Variants of a minibinder against an adhesin from the Azotobacter group

Target adhesin sequence: MALMALLFSAGTLADNDIRLRNMQLITMSHKTYLQGTGVNISGHDLENVAIDLDILKAGQVVGSRIAEARAIGADEAWRIWLPIDIAGSDGFRVRNIRSTRATSEGTAAH

Starting minibinder sequence: MEVKLIVDGEELKAEPEKTEIDDDNALSYYAYSEKKNQEYLLIVTKNGKVEVYKQKGDKLTPQKVKHELKDNILTITVSEENQ

All structures and binding effects described here were predicted by computation, not measured.

1. The first variant had asparagine in place of Lys59, a strand 6 residue of the binder that only grazed target Glu76 and Ala77. According to the model, the mutation likely diminished binding, and the starting design remained the parent. No reliable pose was obtained, although loss of a positive charge near Glu76 may have contributed.

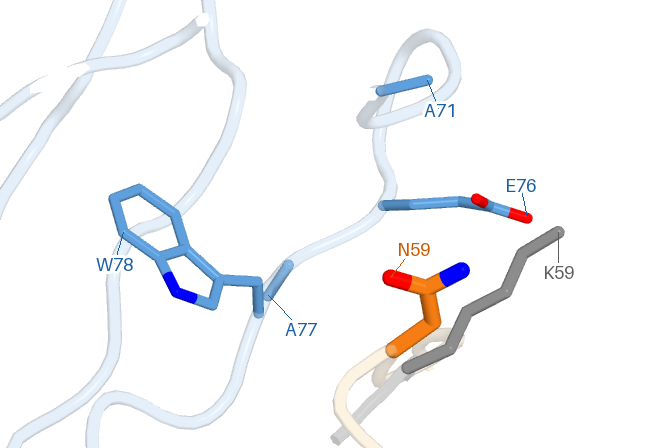
Asparagine (orange) in place of binder Lys59 (gray), with target Ala71, Glu76, Ala77 and Trp78 in blue. In every panel, a dashed line is a polar contact in that particular model; the text goes by what most predictions agree on, which may be fewer bonds.

2. Valine was put in place of Leu60, which lay in strand 6, shared a backbone hydrogen bond with target Ala77 and packed against Ala77, Trp78 and Arg79. This variant was predicted to bind far worse than the parent. It could not be placed with confidence; the shorter side chain presumably fell short of the surface that leucine covered.

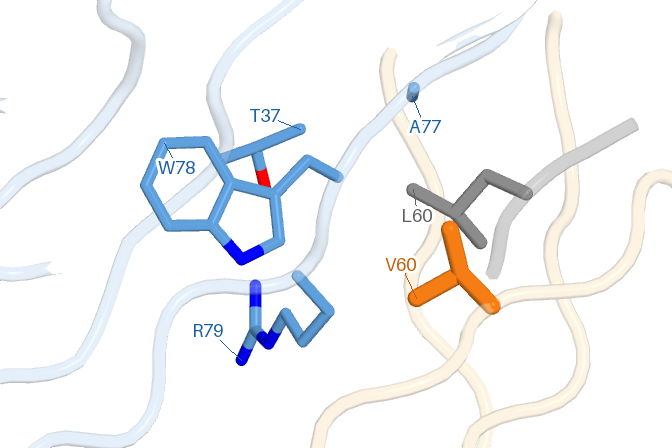
Valine in place of binder Leu60, with target Thr37, Ala77, Trp78 and Arg79.

3. Lysine was introduced in place of Glu20, a loop residue resting against target Gln24. Bearing this mutation, the binder was expected to bind less strongly. Its position on the target was uncertain. The charge reversal may have been unfavorable in a loop that ran close to target Arg19 and Arg21.

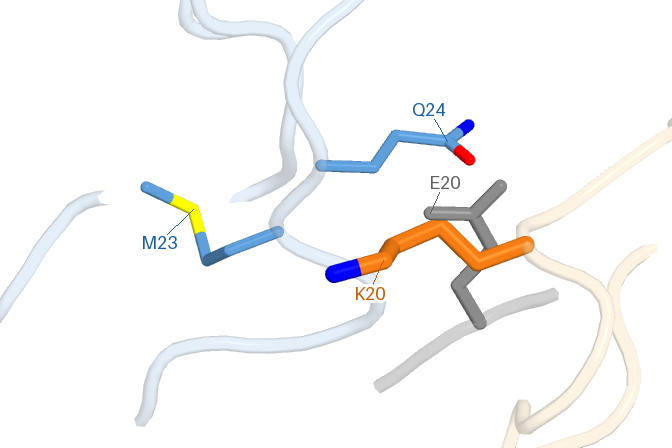
Lysine in place of binder Glu20, with target Met23 and Gln24.

4. This variant carried valine in place of Tyr53, which packed from strand 5 onto target Ala77. With valine, the modelled binder appeared to bind much less tightly. No dependable complex emerged, but a small side chain probably could not span the gap filled by the aromatic ring.

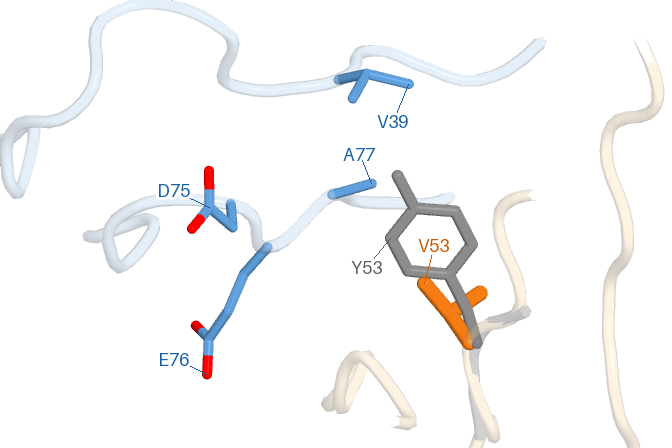
Valine in place of binder Tyr53, laid onto the parent's pose, with target Val39, Asp75, Glu76 and Ala77.

5. Aspartate was put in place of Ile43, a strand 4 residue lying against target Arg21. The model indicated that the mutation strengthened the interface, and this variant became the parent. Asp43 formed a salt bridge with Arg21, plausibly a better match for that charged group than a hydrocarbon side chain. The pose also shifted: binder Lys18 gained packing against target Asn22 and a hydrogen bond to target Gln24, while binder Asp24 gained a backbone hydrogen bond with Asn22.

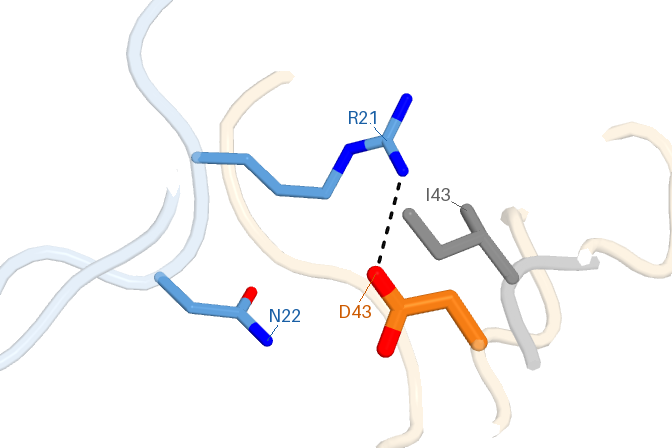
Aspartate in place of binder Ile43, with target Arg21 and Asn22.

6. Proline was introduced in place of Glu17, a loop residue that formed a salt bridge with target Arg79. The model suggested that this greatly hindered recognition of the target. The bound arrangement was unresolved. Proline cannot form the ion pair, and its ring may also have constrained the loop unfavorably.

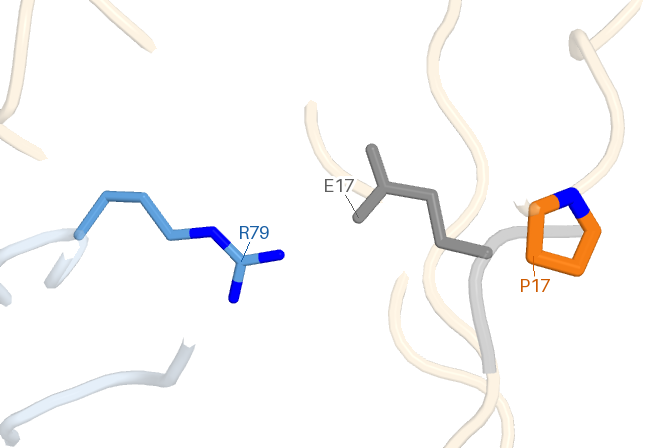
Proline in place of binder Glu17, with target Arg79.

7. The next variant had aspartate in place of Leu60, which still paired with the backbone of target Ala77 and covered Ala77, Trp78 and Arg79. By the model's account, this likely diminished binding severely. No trustworthy pose was found. Together with the valine result, this suggested a need for a nonpolar side chain of sufficient reach, despite the nearby arginine.

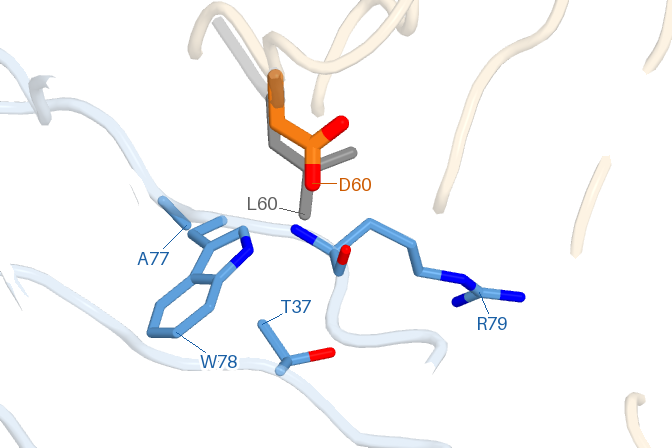
Aspartate in place of binder Leu60, laid onto the parent's pose, with target Thr37, Ala77, Trp78 and Arg79.

8. Serine was put in place of Asn25, a loop residue in marginal contact with target Asn22 and Met23. The variant was computed to bind far worse. Ser25 brushed only Asn22, and the contacts that binder Lys18 and Asp24 had gained in variant 5 disappeared. Asparagine may therefore have acted indirectly, by supporting the shape of the loop.

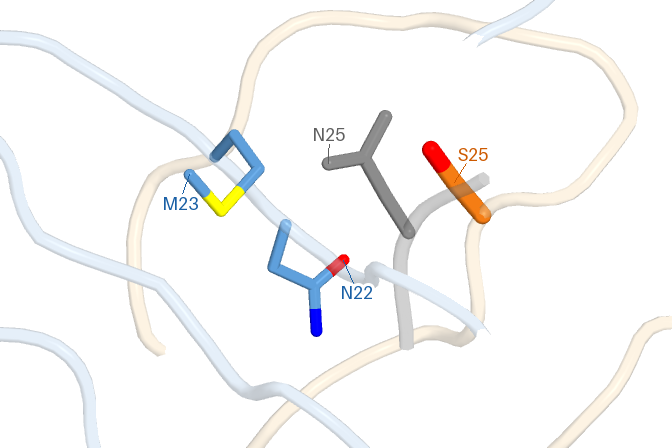
Serine in place of binder Asn25, with target Asn22 and Met23.

9. Leucine was introduced in place of Lys18, a loop residue that packed against target Asn22 and hydrogen-bonded to target Gln24. Carrying leucine, the binder was predicted to bind less strongly. Leu18 kept the packing in a shifted pose, but the hydrogen bond was absent, which may account for the decline.

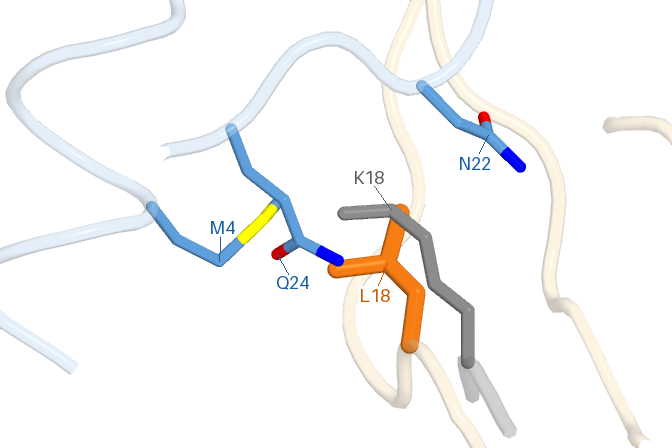
Leucine in place of binder Lys18, with target Met4, Asn22 and Gln24.

10. This variant carried glutamine in place of Asp23, a loop residue that in the parent only skimmed target Leu6. With glutamine, the modelled binder appeared to bind far more tightly, and it became the parent, retaining Asp43. The pose shifted, and Gln23 packed against target Arg19 and Leu20, hydrogen-bonded to both through its backbone, and made a further hydrogen bond to the Leu20 backbone. Binder Thr19 and the Lys18 backbone gained hydrogen bonds to target Asn22, while the Lys18 and Asp24 contacts acquired in variant 5 were lost. The longer, neutral amide, which can donate hydrogen bonds, probably suited this exposed target backbone better than a carboxylate.

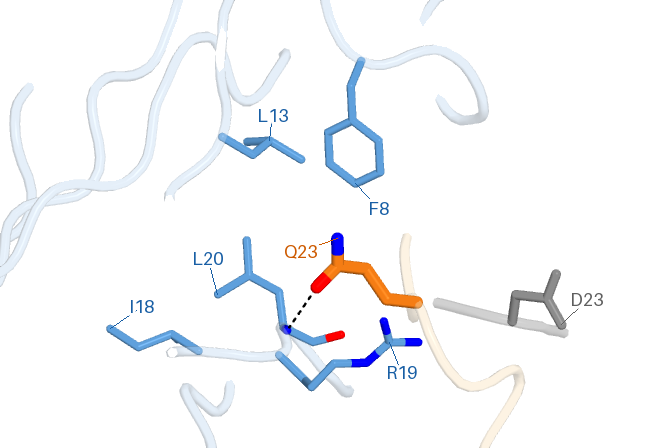
Glutamine in place of binder Asp23, with the earlier binder laid onto the new pose beside target Ile18, Arg19 and Leu20.

11. Isoleucine was put in place of Lys18, whose backbone now hydrogen-bonded to target Asn22. The model indicated a greatly weakened interface. Ile18 scarcely reached target Gln24. Although binder Ala26 gained a backbone hydrogen bond to Asn22, binder Thr19 lost its bond to that residue, and binder Glu20 lost contacts with target Met23 and Gln24. As with leucine, an aliphatic residue here seemed to disturb the loop's polar contacts.

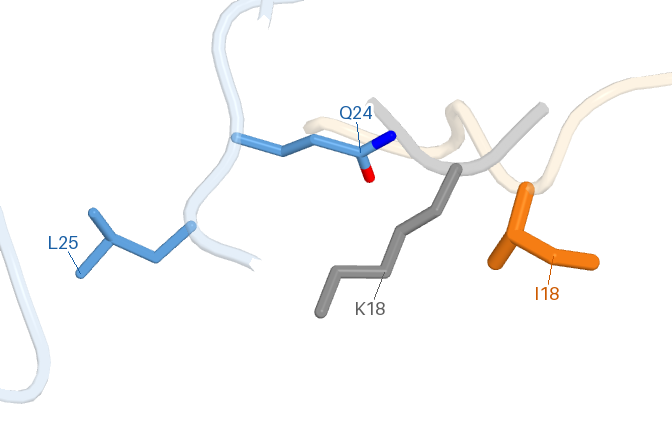
Isoleucine in place of binder Lys18, with target Gln24 and Leu25.

12. Proline was introduced in place of Asp24, a loop residue forming salt bridges with target Arg19 and Arg21. The model suggested that recognition was severely hindered. Pro24 made no lasting contact, the pose moved, and binder Lys18 and Thr19 lost their contacts with target Asn22. A new hydrogen bond from binder Tyr30 to target Arg79 apparently could not offset these losses and the missing ion pairs.

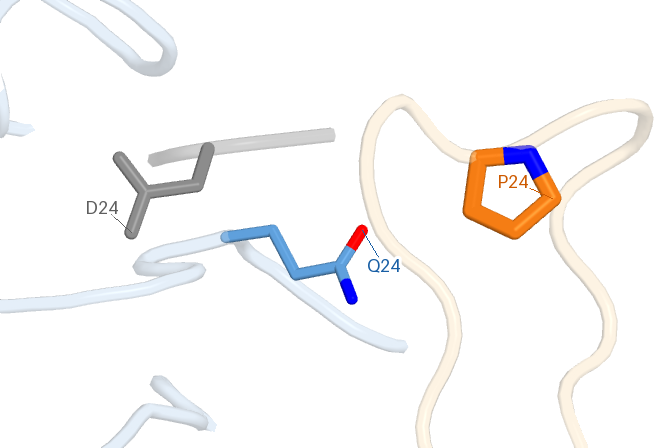
Proline in place of binder Asp24, with the earlier binder laid onto the new pose beside target Gln24.

13. The next variant had methionine in place of Ile21, a loop residue that paired with the backbone of target Met23 and packed against target Met23 and Phe92. According to the model, this likely diminished binding sharply. Met21 touched both only lightly, and binder Lys18, Glu20 and Asp22 lost contacts, although Ser28 and Asp58 gained others. The flexible side chain may have anchored the loop poorly on this hydrophobic patch.

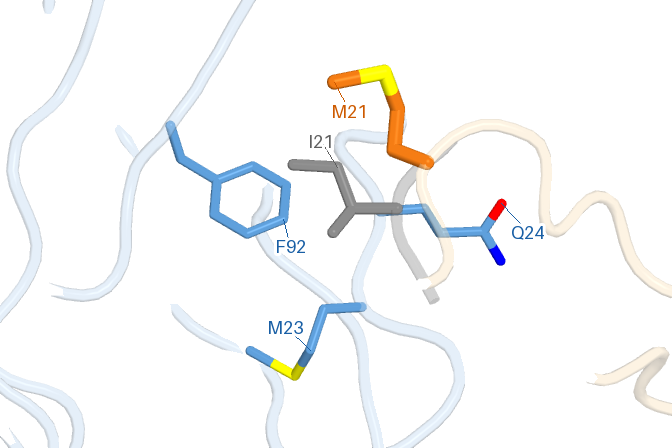
Methionine in place of binder Ile21, with the earlier binder laid onto the new pose beside target Met23, Gln24 and Phe92.

14. Isoleucine was put in place of Leu41, a strand 4 residue seated against target Thr37 and Arg79. The variant was predicted to bind far worse. Ile41 retained only the Arg79 contact, suggesting that branching nearer the backbone gave a poorer fit to Thr37 despite the unchanged size.

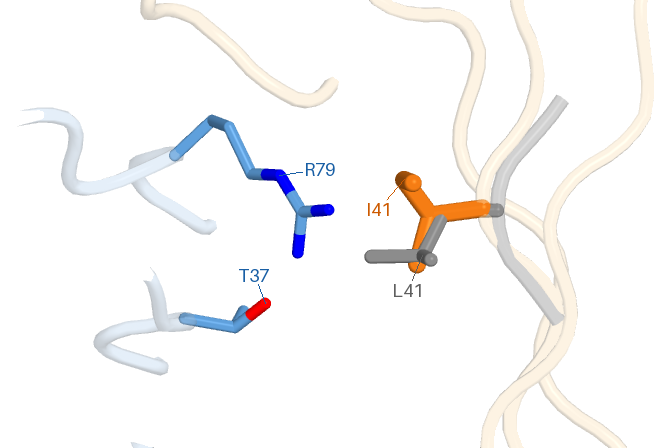
Isoleucine in place of binder Leu41, with target Thr37 and Arg79.

15. Valine was then tried in place of Leu41, at the same contact with target Thr37 and Arg79. Bearing valine, the binder was expected to bind much less strongly. Val41 made only glancing contact with either residue, and binder Lys18 lost its backbone hydrogen bond to target Asn22. Both β-branched replacements thus seemed to lack the reach of leucine's forked tip.

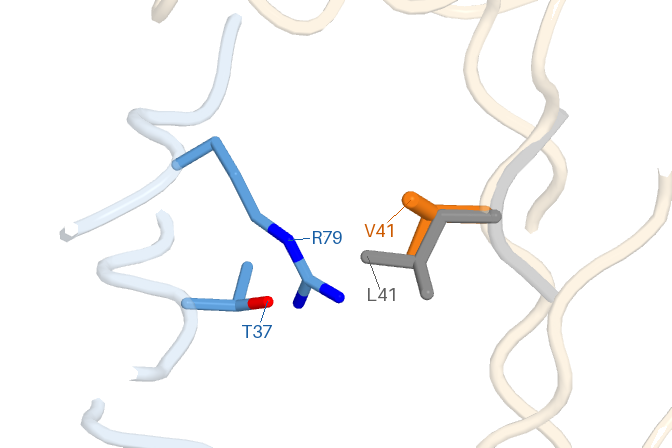
Valine in place of binder Leu41, with target Thr37 and Arg79.

16. This variant carried arginine in place of Lys59, which in the current parent packed against target Glu76 and formed a salt bridge with it. With arginine, the modelled binder appeared to bind about as tightly, and the parent was kept. Arg59 preserved both interactions. Given the asparagine result, positive charge probably mattered more than which basic residue supplied it.

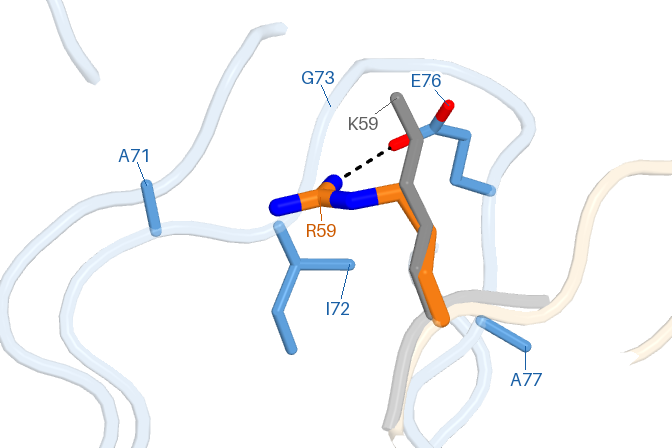
Arginine in place of binder Lys59, with target Ala71, Ile72, Gly73, Glu76 and Ala77.

17. Isoleucine was introduced in place of Tyr53, which still rested on target Ala77. The model indicated that this weakened the interface greatly. As with valine, no convincing pose resulted, consistent with a need for tyrosine's long, flat side chain beyond mere hydrophobicity.

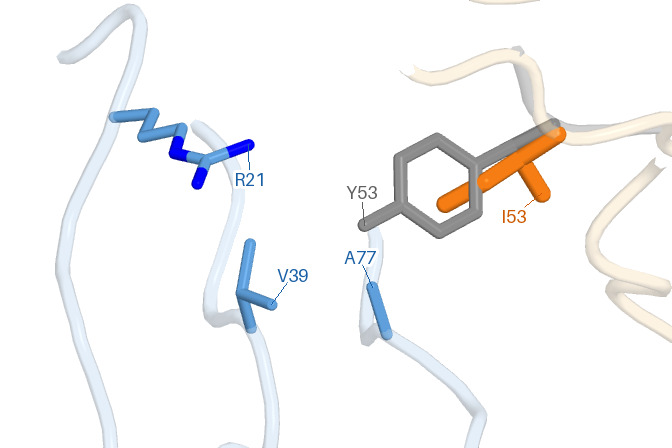
Isoleucine in place of binder Tyr53, laid onto the parent's pose, with target Arg21, Val39 and Ala77.

18. Tyrosine was put in place of Ile21, the loop residue lying against target Met23 and Phe92. The model suggested enhanced recognition of the target, and the variant became the parent. Tyr21 kept those contacts and the backbone pairing with Met23, and also reached target Leu20 and Val94. Its broad, rigid ring probably covered the hydrophobic patch more fully than isoleucine or methionine.

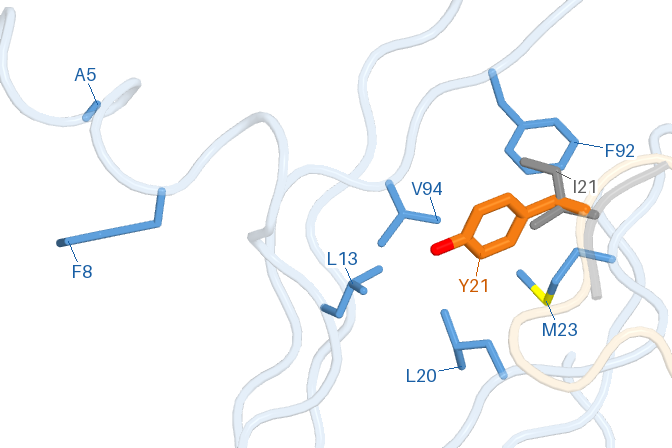
Tyrosine in place of binder Ile21, with target residues including Leu20, Met23, Phe92 and Val94.

19. Glutamate was introduced in place of Asp24, which packed against target Arg19 and formed salt bridges with target Arg19 and Arg21. By the model's account, this likely diminished binding greatly. Glu24 kept the same interactions, so its own contacts did not explain the result. The longer side chain may have displaced the loop: binder Lys18 and Gln23 lost backbone hydrogen bonds to target Asn22 and Arg19, respectively, although binder Glu17 gained a bond to Asn22. Binder Asp58 also lost its packing against target Trp78.

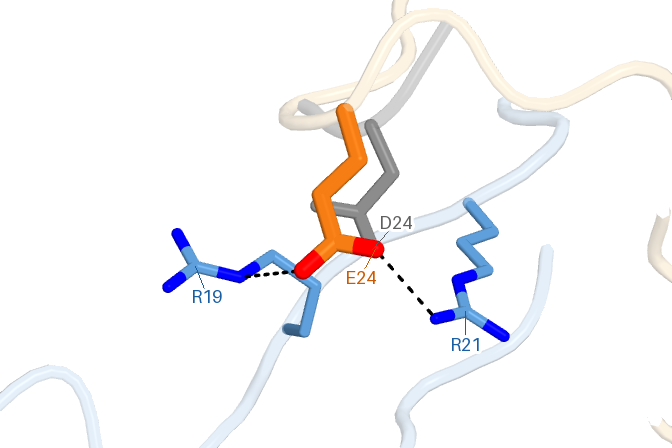
Glutamate in place of binder Asp24, with target Arg19 and Arg21.

The best design overall was variant 18, which combined tyrosine in place of Ile21, glutamine in place of Asp23 and aspartate in place of Ile43. It was predicted to bind far better than the starting design, and its interface was modelled with confidence.

Final sequence: MEVKLIVDGEELKAEPEKTEYDQDNALSYYAYSEKKNQEYLLDVTKNGKVEVYKQKGDKLTPQKVKHELKDNILTITVSEENQ

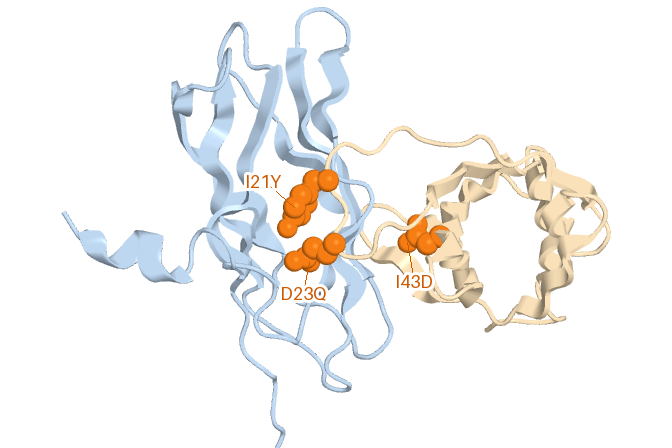
The final complex, with the target in pale blue, the binder in pale orange and side chains differing from the start as orange spheres.

The predictions favored a binder that paired with the target backbone in two places and supported each with well-fitted side chains. In the first, binder residues 18 to 24 ran along target Arg19 to Leu25. This loop did best with an aromatic ring at position 21, facing target Leu20, Met23, Phe92 and Val94, and a neutral glutamine at position 23. Target Arg19 and Arg21 favored acidic partners: binder Asp24 engaged both, and binder Asp43 and Glu51 also met Arg21.

In the second, binder Asp58 and Leu60 paired with the backbone of target Arg79 and Ala77. Around them, the predictions favored leucine at binder positions 41 and 60, tyrosine at 53, lysine or arginine at 59 opposite target Glu76, and glutamate at 17 opposite target Arg79.

Across the binder, the predictions disfavored β-branched residues at 41, 53 and 60, aspartate at 60, asparagine at 59, proline at 17 or 24, aliphatic residues at 18 and lysine at 20. Even seemingly mild loop mutations, namely methionine at 21, glutamate at 24 and serine at 25, carried large predicted costs.